Student: The target is a histidine kinase dimerisation/phosphoacceptor domain-containing protein from an Omnitrophica bacterium, possibly just one domain of it. Its site is almost entirely helical.

Target: MLENDKELTPEKAIDLVYEIAEDIHSLNQPLTTLFGQLDLLEFKTRGSEHTPQILKCLSAAERLTEILNKMAHKYPRKPSDR

Starting antibody Fv: VH: EVQLVQSGPELKKPGASVKVSCKASGYGLKSRLMNWVRQAPGQGLEWMGWIFMGIGATTYADDFKGRFVFSLDTSVSTAYLQISSLKAEDTAVYYCERFPGLMNWGQGTLVTVSS VL: DIQVTQSPSSLSASVGDRVTITCITSTDVGENLNWYQQKPGKVPKLLISGASNLVPGVPSRFSGSGSGTDFTLTISSLQPEDVATYYCLQQDLMLSTFGQGTKVEIK

In silico complex, binder last:
């Protein structure tokens, strides 16, 4: 749609914002899973030779969580009907 | 290794305020969510919302918007729950809980509100 | 706003019985559902993380299954020390919701 029409209308812009918000929220679930699995793995392997790499993965997951949280506040989802 | 230590029990009168603390120690706490959970006597667990330990961003469940305020002191890794204009129905145990991960829980803080 | 309906609210079973507790969410939550055990006067204890992952140290008679909206906690052979209230929790990086709880007793 946008690629075939060089003008971005207000209606198309609003729809795009809600699509972005939905994509941000769809990242919430896999990131939660990734973070949870890394924490369990760190617990199981604590003190092993693998700890430094697991800690780097956790640090990256923490940074992703910060970015996602900021994006979710910036692009609120469309309010649901009552 | 992760430990959440909460402040002691509180006895308050209606209309007063209370501030519950939850001090976090141990590994990997700076970029985690700290949840607050309420359990009234004989009742189930209620999620109240969270504070993001890194930047102090907050979210409140609908029933907890207003008189309930989460705050953070990063210099001592401590989260706070403040309840203003206390009512008898605020009598409950208040837990802090770290998420995501192993879901470490504080020991709970009993707040009793009675005349 | 995600609603979580846990059932039954209570049950009574004999030692050795298979016990099943269910949680149904109003929307698809993937595998982001945890199971907790709470004994009287104690803090809740995590049993199952991410729908099906048994937490280290939890007895293997506990198992979890499901994804999307339908989730089950199973105790394959109920023991006297399993008397507790069990909660499911849908939890992610945005919102969390507890089920109402299931009180498990021994006949």
């Amino acid at each position: 749609m946008l690629e075939n029409d060089k003008e971005l209308t207000p209606e198309k812009a609003i729809d795009l914002v809600y699509e972005i918000a939905e994509d941000i929220h769809s990242l919430n679930q896999p990131l939660t899973t990734l973070f949870g699995q890394l924490d369990l793995l760190e617990f199981k392997t604590r003190g092993s030779e693998h700890t430094p790499q697991i800690l780097k993965c956790l640090s990256a997951a923490e940074r992703l969580t910060e970015i996602l949280n900021k994006m979710a506040h910036k692009y609120p989802r469309k309010p649901s009907d009552r | 290794e992760v430990q959440l230590v909460q402040s002691g029990p509180e006895l308050k009168k209606p209309g007063a305020s209370v501030k519950v603390s939850c001090k976090a120690s141990g590994y990997g706490l700076k970029s985690r969510l700290m949840n607050w959970v309420r359990q009234a006597p004989g009742q189930g667990l209620e999620w109240m919302g969270w504070i993001f330990m890194g930047i102090g961003a907050t979210t409140y469940a609908d029933d907890f918007k207003g008189r309930f305020v989460f705050s953070l002191d990063t210099s001592v890794s401590t989260a706070y729950l403040q309840i203003s204009s206390l009512k008898a129905e605020d009598t409950a145990v208040y837990y802090c809980e770290r998420f995501p991960g192993l879901m470490n829980w504080g020991q709970g803080t009993l707040v009793t509100v009675s005349s | 706003d995600i609603q979580v309906t846990q059932s039954p609210s209570s049950l009574s079973a004999s030692v050795g019985d298979r016990v099943t507790i269910t949680c149904i969410t109003s929307t698809d939550v993937g595998e982001n559902l945890n199971w907790y055990q709470q004994k009287p006067g104690k803090v809740p204890k995590l049993l199952i993380s991410g729908a099906s992952n048994l937490v280290p140290g939890v007895p293997s008679r506990f198992s979890g299954s499901g994804s999307g909206t339908d989730f089950t906690l199973t105790i394959s052979s109920l023991q006297p020390e399993d008397v507790a209230t069990y909660y499911c929790l849908q939890q992610d990086l945005m919102l969390s919701t507890f089920g109402q709880g299931t009180k498990v007793e021994i006949k």

How should I read the mutants?

Tutor: Every structure and outcome here is computed, not measured. H: and L: mark the antibody's heavy and light chains, each numbered sequentially; target residues have no prefix. Each mutant is compared with the template, the best design so far.

Student: What do H:p.Phe52Tyr, H:p.Leu102Gly and L:p.Asn53Ser do?

Tutor: Together they are predicted to stabilize the complex, giving a new template. H:Tyr52 keeps the packing against Glu66 and Asn69. H:Gly102 gives up Phe43, which H:Met103 now touches, and L:Ser53 trades Leu40 packing for a hydrogen bond to Gln37, a suitable partner for a hydroxyl.

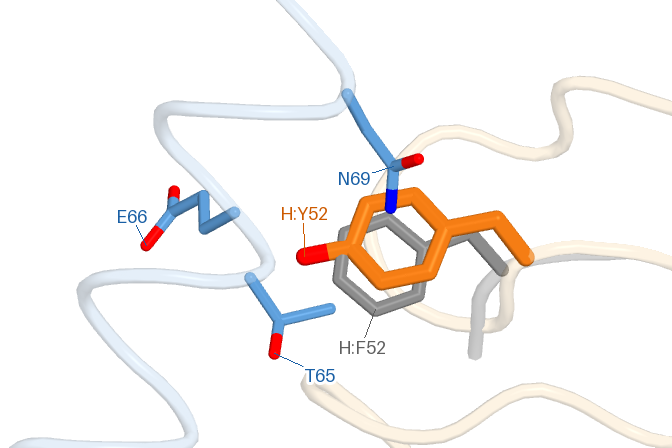
H:p.Phe52Tyr, old side chain gray and new orange, with target Thr65, Glu66 and Asn69 in blue. Dashes in these pictures mark polar contacts in a single prediction; the text follows the consensus of the predictions, so the two can differ.

Student: What about H:p.Pro100Ala with L:p.Leu93Asp?

Tutor: Predicted binding is greatly reduced, and no reliable pose emerges. In the template, H:Pro100 rests on Phe35 and L:Leu93 on Asn28, Leu31 and Thr65. Shrinking one and charging the other probably spoils this partly nonpolar fit.

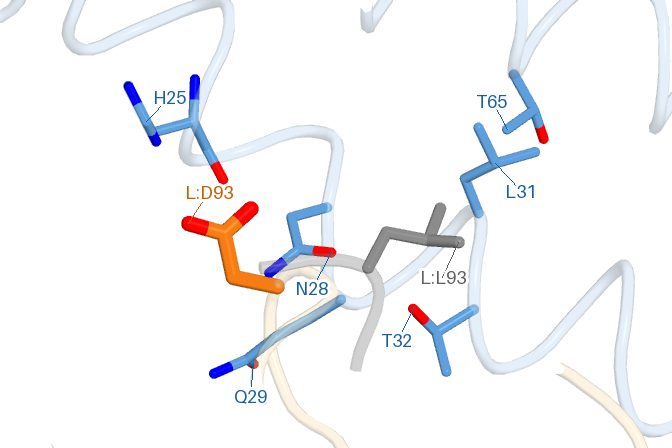
L:p.Leu93Asp overlaid on the template's pose, near Asn28, Leu31, Thr32 and Thr65.

Student: And H:p.Ser31Asp with L:p.Leu95Gly?

Tutor: Predicted binding is essentially unchanged, so the template stays. H:Asp31 still touches Glu62 despite their like charges, and L:95 has no lasting target contact either way.

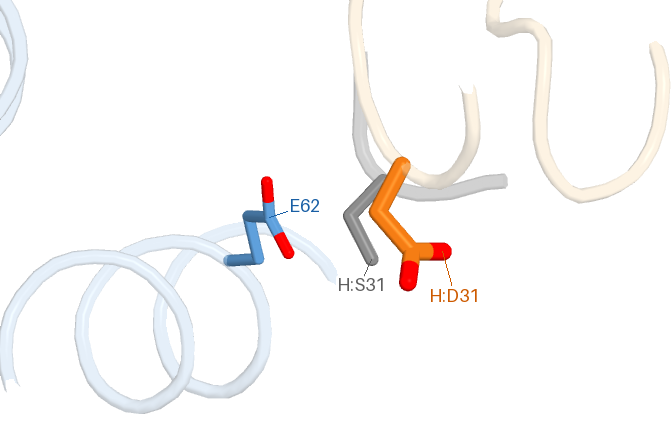
H:p.Ser31Asp beside Glu62.

Student: How about H:p.Tyr52Phe with L:p.Leu95Val?

Tutor: Predicted binding stays about level, and neither is kept. Both rings pack against Glu66 and Asn69, phenylalanine adding Thr65, so the hydroxyl seems dispensable. L:Val95 stays off the target.

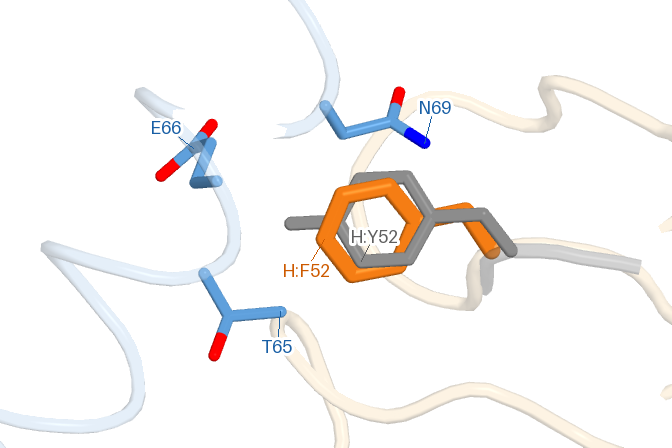
H:p.Tyr52Phe with Thr65, Glu66 and Asn69.

Student: What happens with H:p.Tyr27Arg and H:p.Gly102Leu?

Tutor: Predicted binding is improved, and both enter the template. Where tyrosine has no steady contact, H:Arg27 touches Leu55 and forms a salt bridge with Glu62. The restored H:Leu102 covers hydrophobic Leu40 and Phe43, while the H:Gly101 backbone hydrogen-bonds to Asp39. Either mutation could be responsible.

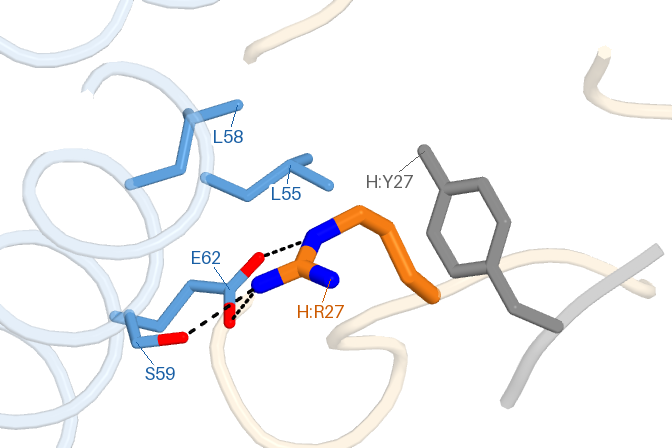
H:p.Tyr27Arg with Leu55, Leu58, Ser59 and Glu62.

Student: And H:p.Ser31Pro, H:p.Phe99Leu and L:p.Asp28Tyr?

Tutor: They are predicted to destabilize the complex severely. H:Pro31 only grazes Glu62, H:Leu99 loses Thr32, and the H:Arg27 salt bridge disappears. L:Tyr28 retains the backbone hydrogen bond to Gln29, so the damage may lie mainly in the heavy chain.

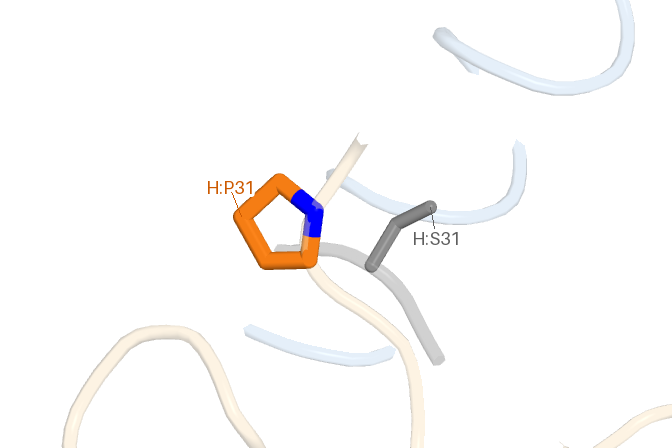
H:p.Ser31Pro, with the template overlaid on the mutant's pose.

Student: What of H:p.Arg32Ile with L:p.Leu93Gly?

Tutor: Predicted binding falls steeply, leaving the pose uncertain. H:Arg32 normally lies against Phe35 and forms salt bridges with Asp39 and Glu62, which isoleucine cannot do. Glycine removes the side chain that meets Leu31 and Thr65.

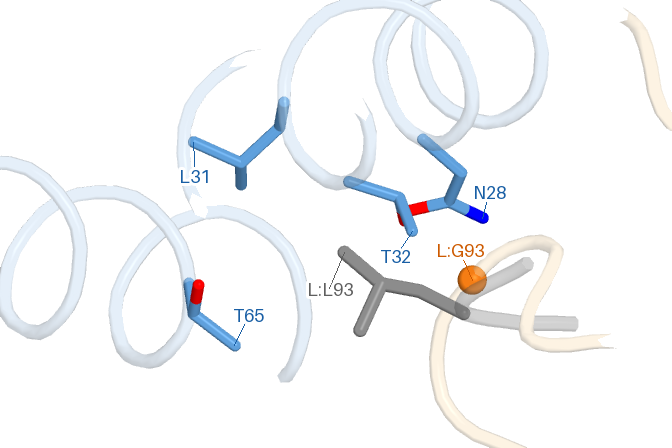
L:p.Leu93Gly with Asn28, Leu31, Thr32 and Thr65.

Student: And L:p.Leu93Glu with L:p.Met94Gln?

Tutor: Predicted binding is much reduced. L:Glu93 touches only Asn28, losing Leu31, Thr65 and the backbone hydrogen bonds to Asn28 and Thr32. L:Gln94 keeps His25 but loses Asn28, as does L:Asp92. This patch appears to prefer nonpolar side chains.

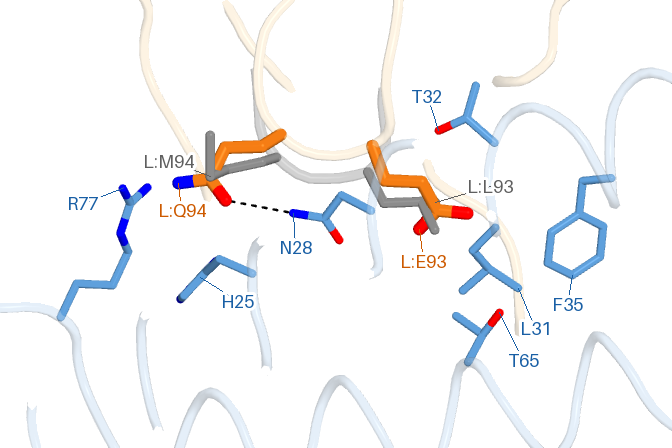
L:p.Leu93Glu and L:p.Met94Gln near His25, Asn28, Leu31 and Thr65.

Student: What do H:p.Tyr52Leu and H:p.Ala57Leu do?

Tutor: The pair is predicted to stabilize the complex greatly and is carried forward. H:Leu52 keeps Glu66 but releases Asn69; H:Leu57 reaches Asn69 as well as alanine's partner, His73. H:Trp50 gains Asn69 and H:Ser31 gains Glu66. This repacking plausibly outweighs losing the H:Arg27 bridge to Glu62 and the H:Gly101 bond to Asp39.

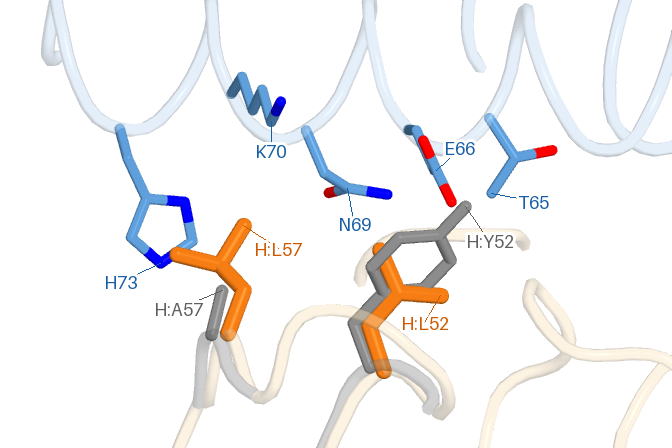
H:p.Ala57Leu and H:p.Tyr52Leu near Glu66, Asn69 and His73, with the earlier template overlaid on the mutant's pose.

Student: How about H:p.Leu29Ser with L:p.Met94Leu?

Tutor: Predicted binding is reduced. The smaller H:Ser29 loses Glu62, while L:Leu94 retains His25, Asn28 and Leu68. The lost packing is a possible cause, though neither mutation is isolated.

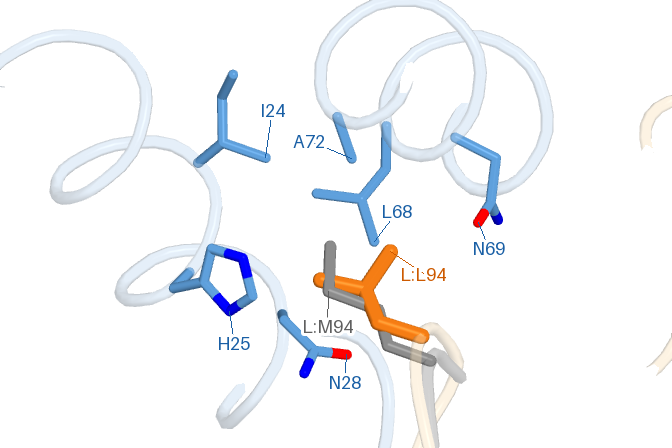
L:p.Met94Leu near His25, Asn28 and Leu68.

Student: And H:p.Arg32Leu, H:p.Leu57Pro and H:p.Pro100Glu?

Tutor: They are predicted to destabilize the complex strongly, with no dependable pose. Leucine cannot replace the arginine's salt bridges, proline probably sacrifices packing against Asn69 and His73, and glutamate would put negative charge beside Asp39.

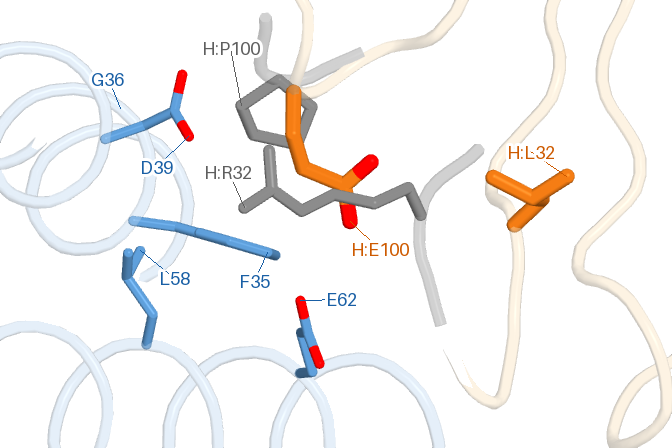
H:p.Arg32Leu and H:p.Pro100Glu overlaid on the template's pose, near Phe35, Asp39 and Glu62.

Student: What about H:p.Phe99Leu with L:p.Met94Thr?

Tutor: Predicted binding drops sharply. H:Leu99 again misses Thr32, and L:Thr94 exchanges packing against His25, Asn28 and Leu68 for a hydrogen bond to Asn28. Both replacements may lack the necessary reach.

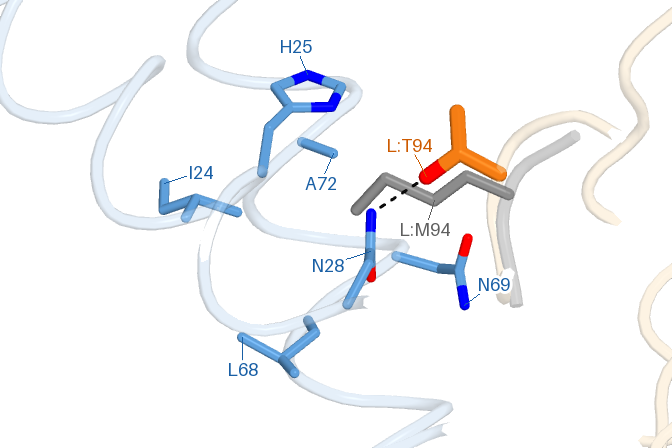
L:p.Met94Thr near His25, Asn28 and Leu68.

Student: And H:p.Leu29Val with L:p.Gly30Ser?

Tutor: Predicted binding is about the same, so the template stands. H:Val29 loses Glu62, while L:Ser30 settles against Gln29, which glycine only brushes. The effects may cancel, or both may be small.

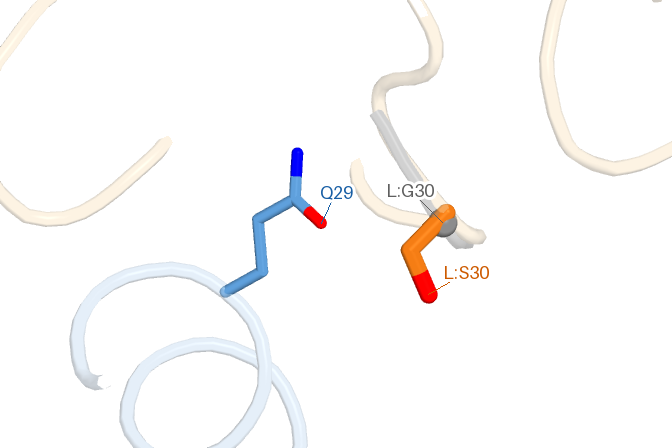
L:p.Gly30Ser beside Gln29.

Student: What comes of H:p.Pro100Leu with L:p.Met94Leu?

Tutor: A large reduction in predicted binding. H:Leu100 keeps Asp39 but loses Phe35, and neighbouring H:Phe99 leaves Thr32; proline's rigid ring may help shape this loop. L:Leu94 also swaps His25 for Asn69.

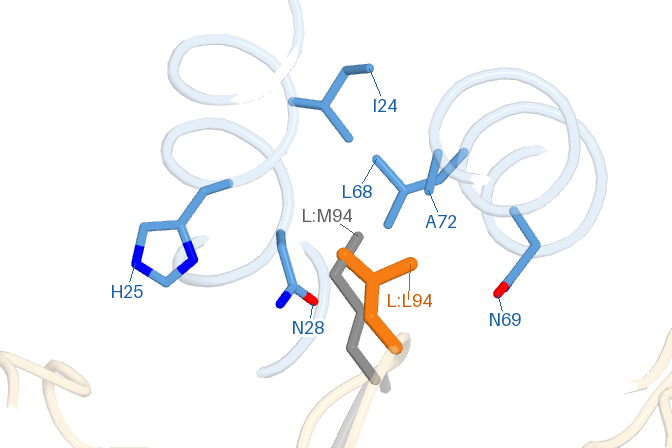
L:p.Met94Leu with His25, Asn28, Leu68 and Asn69.

Student: And H:p.Ser31Asp, L:p.Asp92Leu and L:p.Leu93Val?

Tutor: These are predicted to destabilize the complex substantially. H:Asp31 loses serine's hydrogen bond to Glu66, L:Leu92 loses aspartate's to Asn28, and the shorter L:Val93 misses Phe35 and Asn69. Aspartate at H:31 seems tolerated in the earlier template, but there serine has no Glu66 bond to lose.

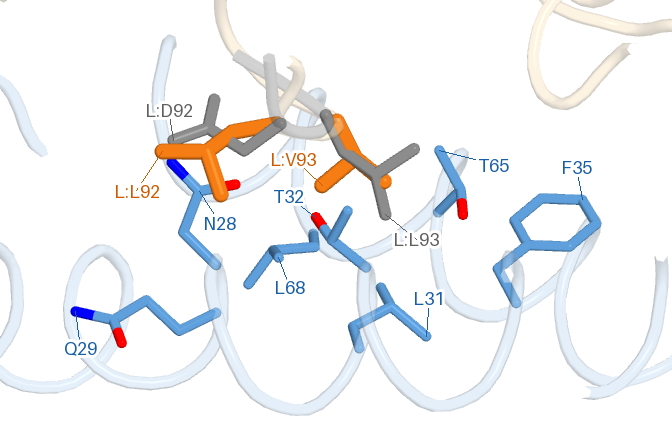
L:p.Leu93Val and L:p.Asp92Leu near Asn28, Gln29, Thr32 and Phe35.

Student: How about H:p.Ile55Ala, L:p.Asn32Asp and L:p.Asp92Leu?

Tutor: Predicted binding is far weaker, and the antibody cannot be placed reliably. In the template, H:Ile55 lies against Glu66 and Lys70, L:Asn32 hydrogen-bonds to Thr33 and the Gln29 backbone, and L:Asp92 to Asn28. The mutations presumably erode both packing and hydrogen bonding.

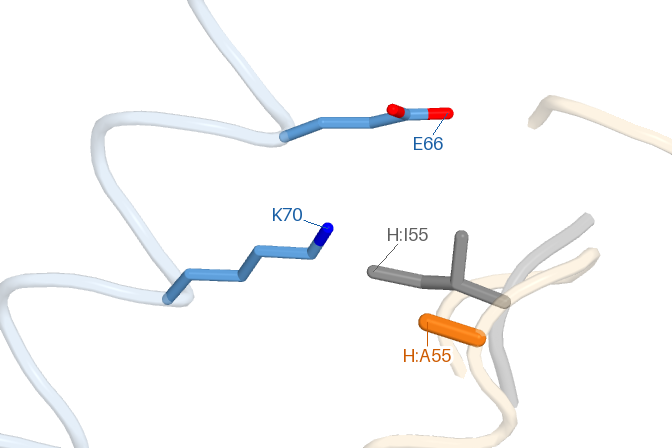
H:p.Ile55Ala overlaid on the template's pose, beside Glu66 and Lys70.

Student: And H:p.Ser31Leu with L:p.Gly30Asn?

Tutor: Predicted binding is heavily reduced, without a trustworthy pose. Leucine cannot make serine's hydrogen bond and may crowd Glu62 and Glu66. L:Gly30 hardly meets Gln29, so contacts say little about asparagine's part.

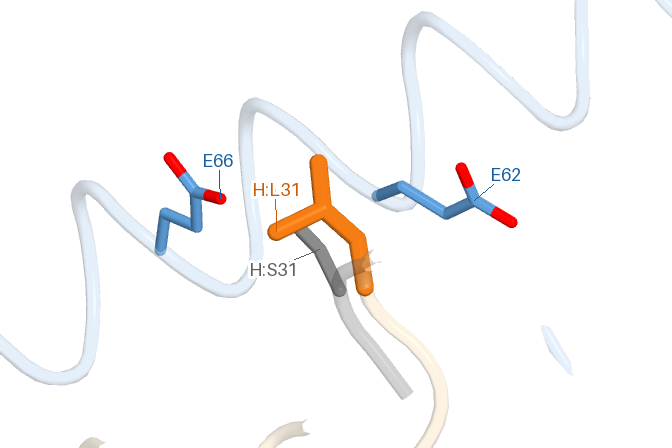
H:p.Ser31Leu overlaid on the template's pose, beside Glu62 and Glu66.

Student: What about H:p.Arg27Ala, L:p.Gly30Leu and L:p.Leu93Pro?

Tutor: This mutant is predicted to destabilize the complex. H:Ala27 loses arginine's salt bridge, now with Glu42, but also its possible repulsion from Arg46. L:Pro93 touches only Asn28 and Gln29, without leucine's backbone hydrogen bonds, and L:Asp92 disengages. New packing of L:Leu30 against Gln29 and Pro30 may partly compensate.

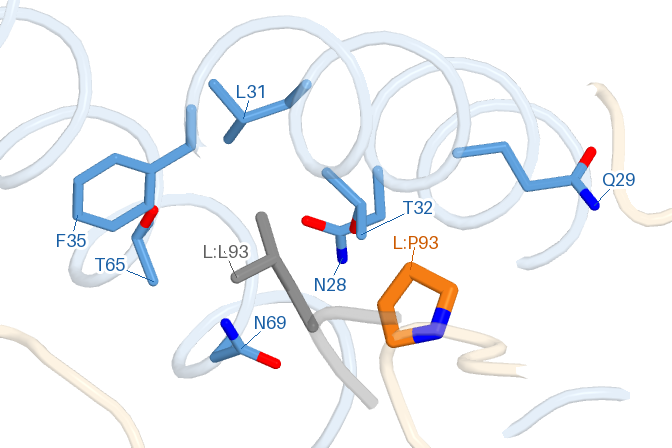
L:p.Leu93Pro near Asn28, Gln29, Thr32 and Asn69.

Student: Which design comes out best?

Tutor: The one carrying H:p.Tyr27Arg, H:p.Phe52Leu, H:p.Ala57Leu and L:p.Asn53Ser. Its predicted binding is greatly improved over the start, and its interface is confidently modelled.

Final design: VH: EVQLVQSGPELKKPGASVKVSCKASGRGLKSRLMNWVRQAPGQGLEWMGWILMGIGLTTYADDFKGRFVFSLDTSVSTAYLQISSLKAEDTAVYYCERFPGLMNWGQGTLVTVSS VL: DIQVTQSPSSLSASVGDRVTITCITSTDVGENLNWYQQKPGKVPKLLISGASSLVPGVPSRFSGSGSGTDFTLTISSLQPEDVATYYCLQQDLMLSTFGQGTKVEIK

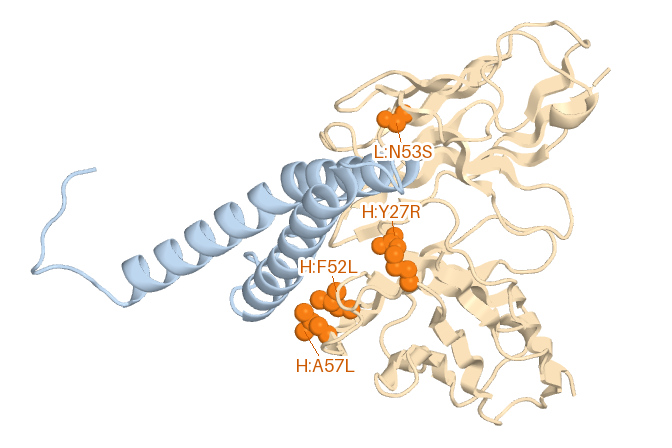
The final complex, target pale blue and antibody pale orange, with side chains that differ from the start as orange spheres.

Student: What does this target want from a binder?

Tutor: Because the mutations come in groups, individual preferences are inferences. The predictions favor nonpolar packing along the helices: L:Leu93 against Leu31, Phe35 and Thr65, L:Met94 against His25 and Leu68, H:Phe99 and H:Pro100 over Thr32 and Phe35, and H:Leu102 on Leu40 and Phe43. Leucines at H:52 and H:57, facing Glu66, Asn69 and His73, together bring the largest predicted gain.

They also favor arginines at H:27 and H:32 opposite acidic Glu42, Asp39 and Glu62, and compact hydrogen-bonding side chains at H:31, L:32, L:53 and L:92. They disfavor combinations that shrink or charge L:Leu93, make L:94 polar, replace H:Arg32, H:Phe99 or H:Pro100, or put leucine or proline at H:31.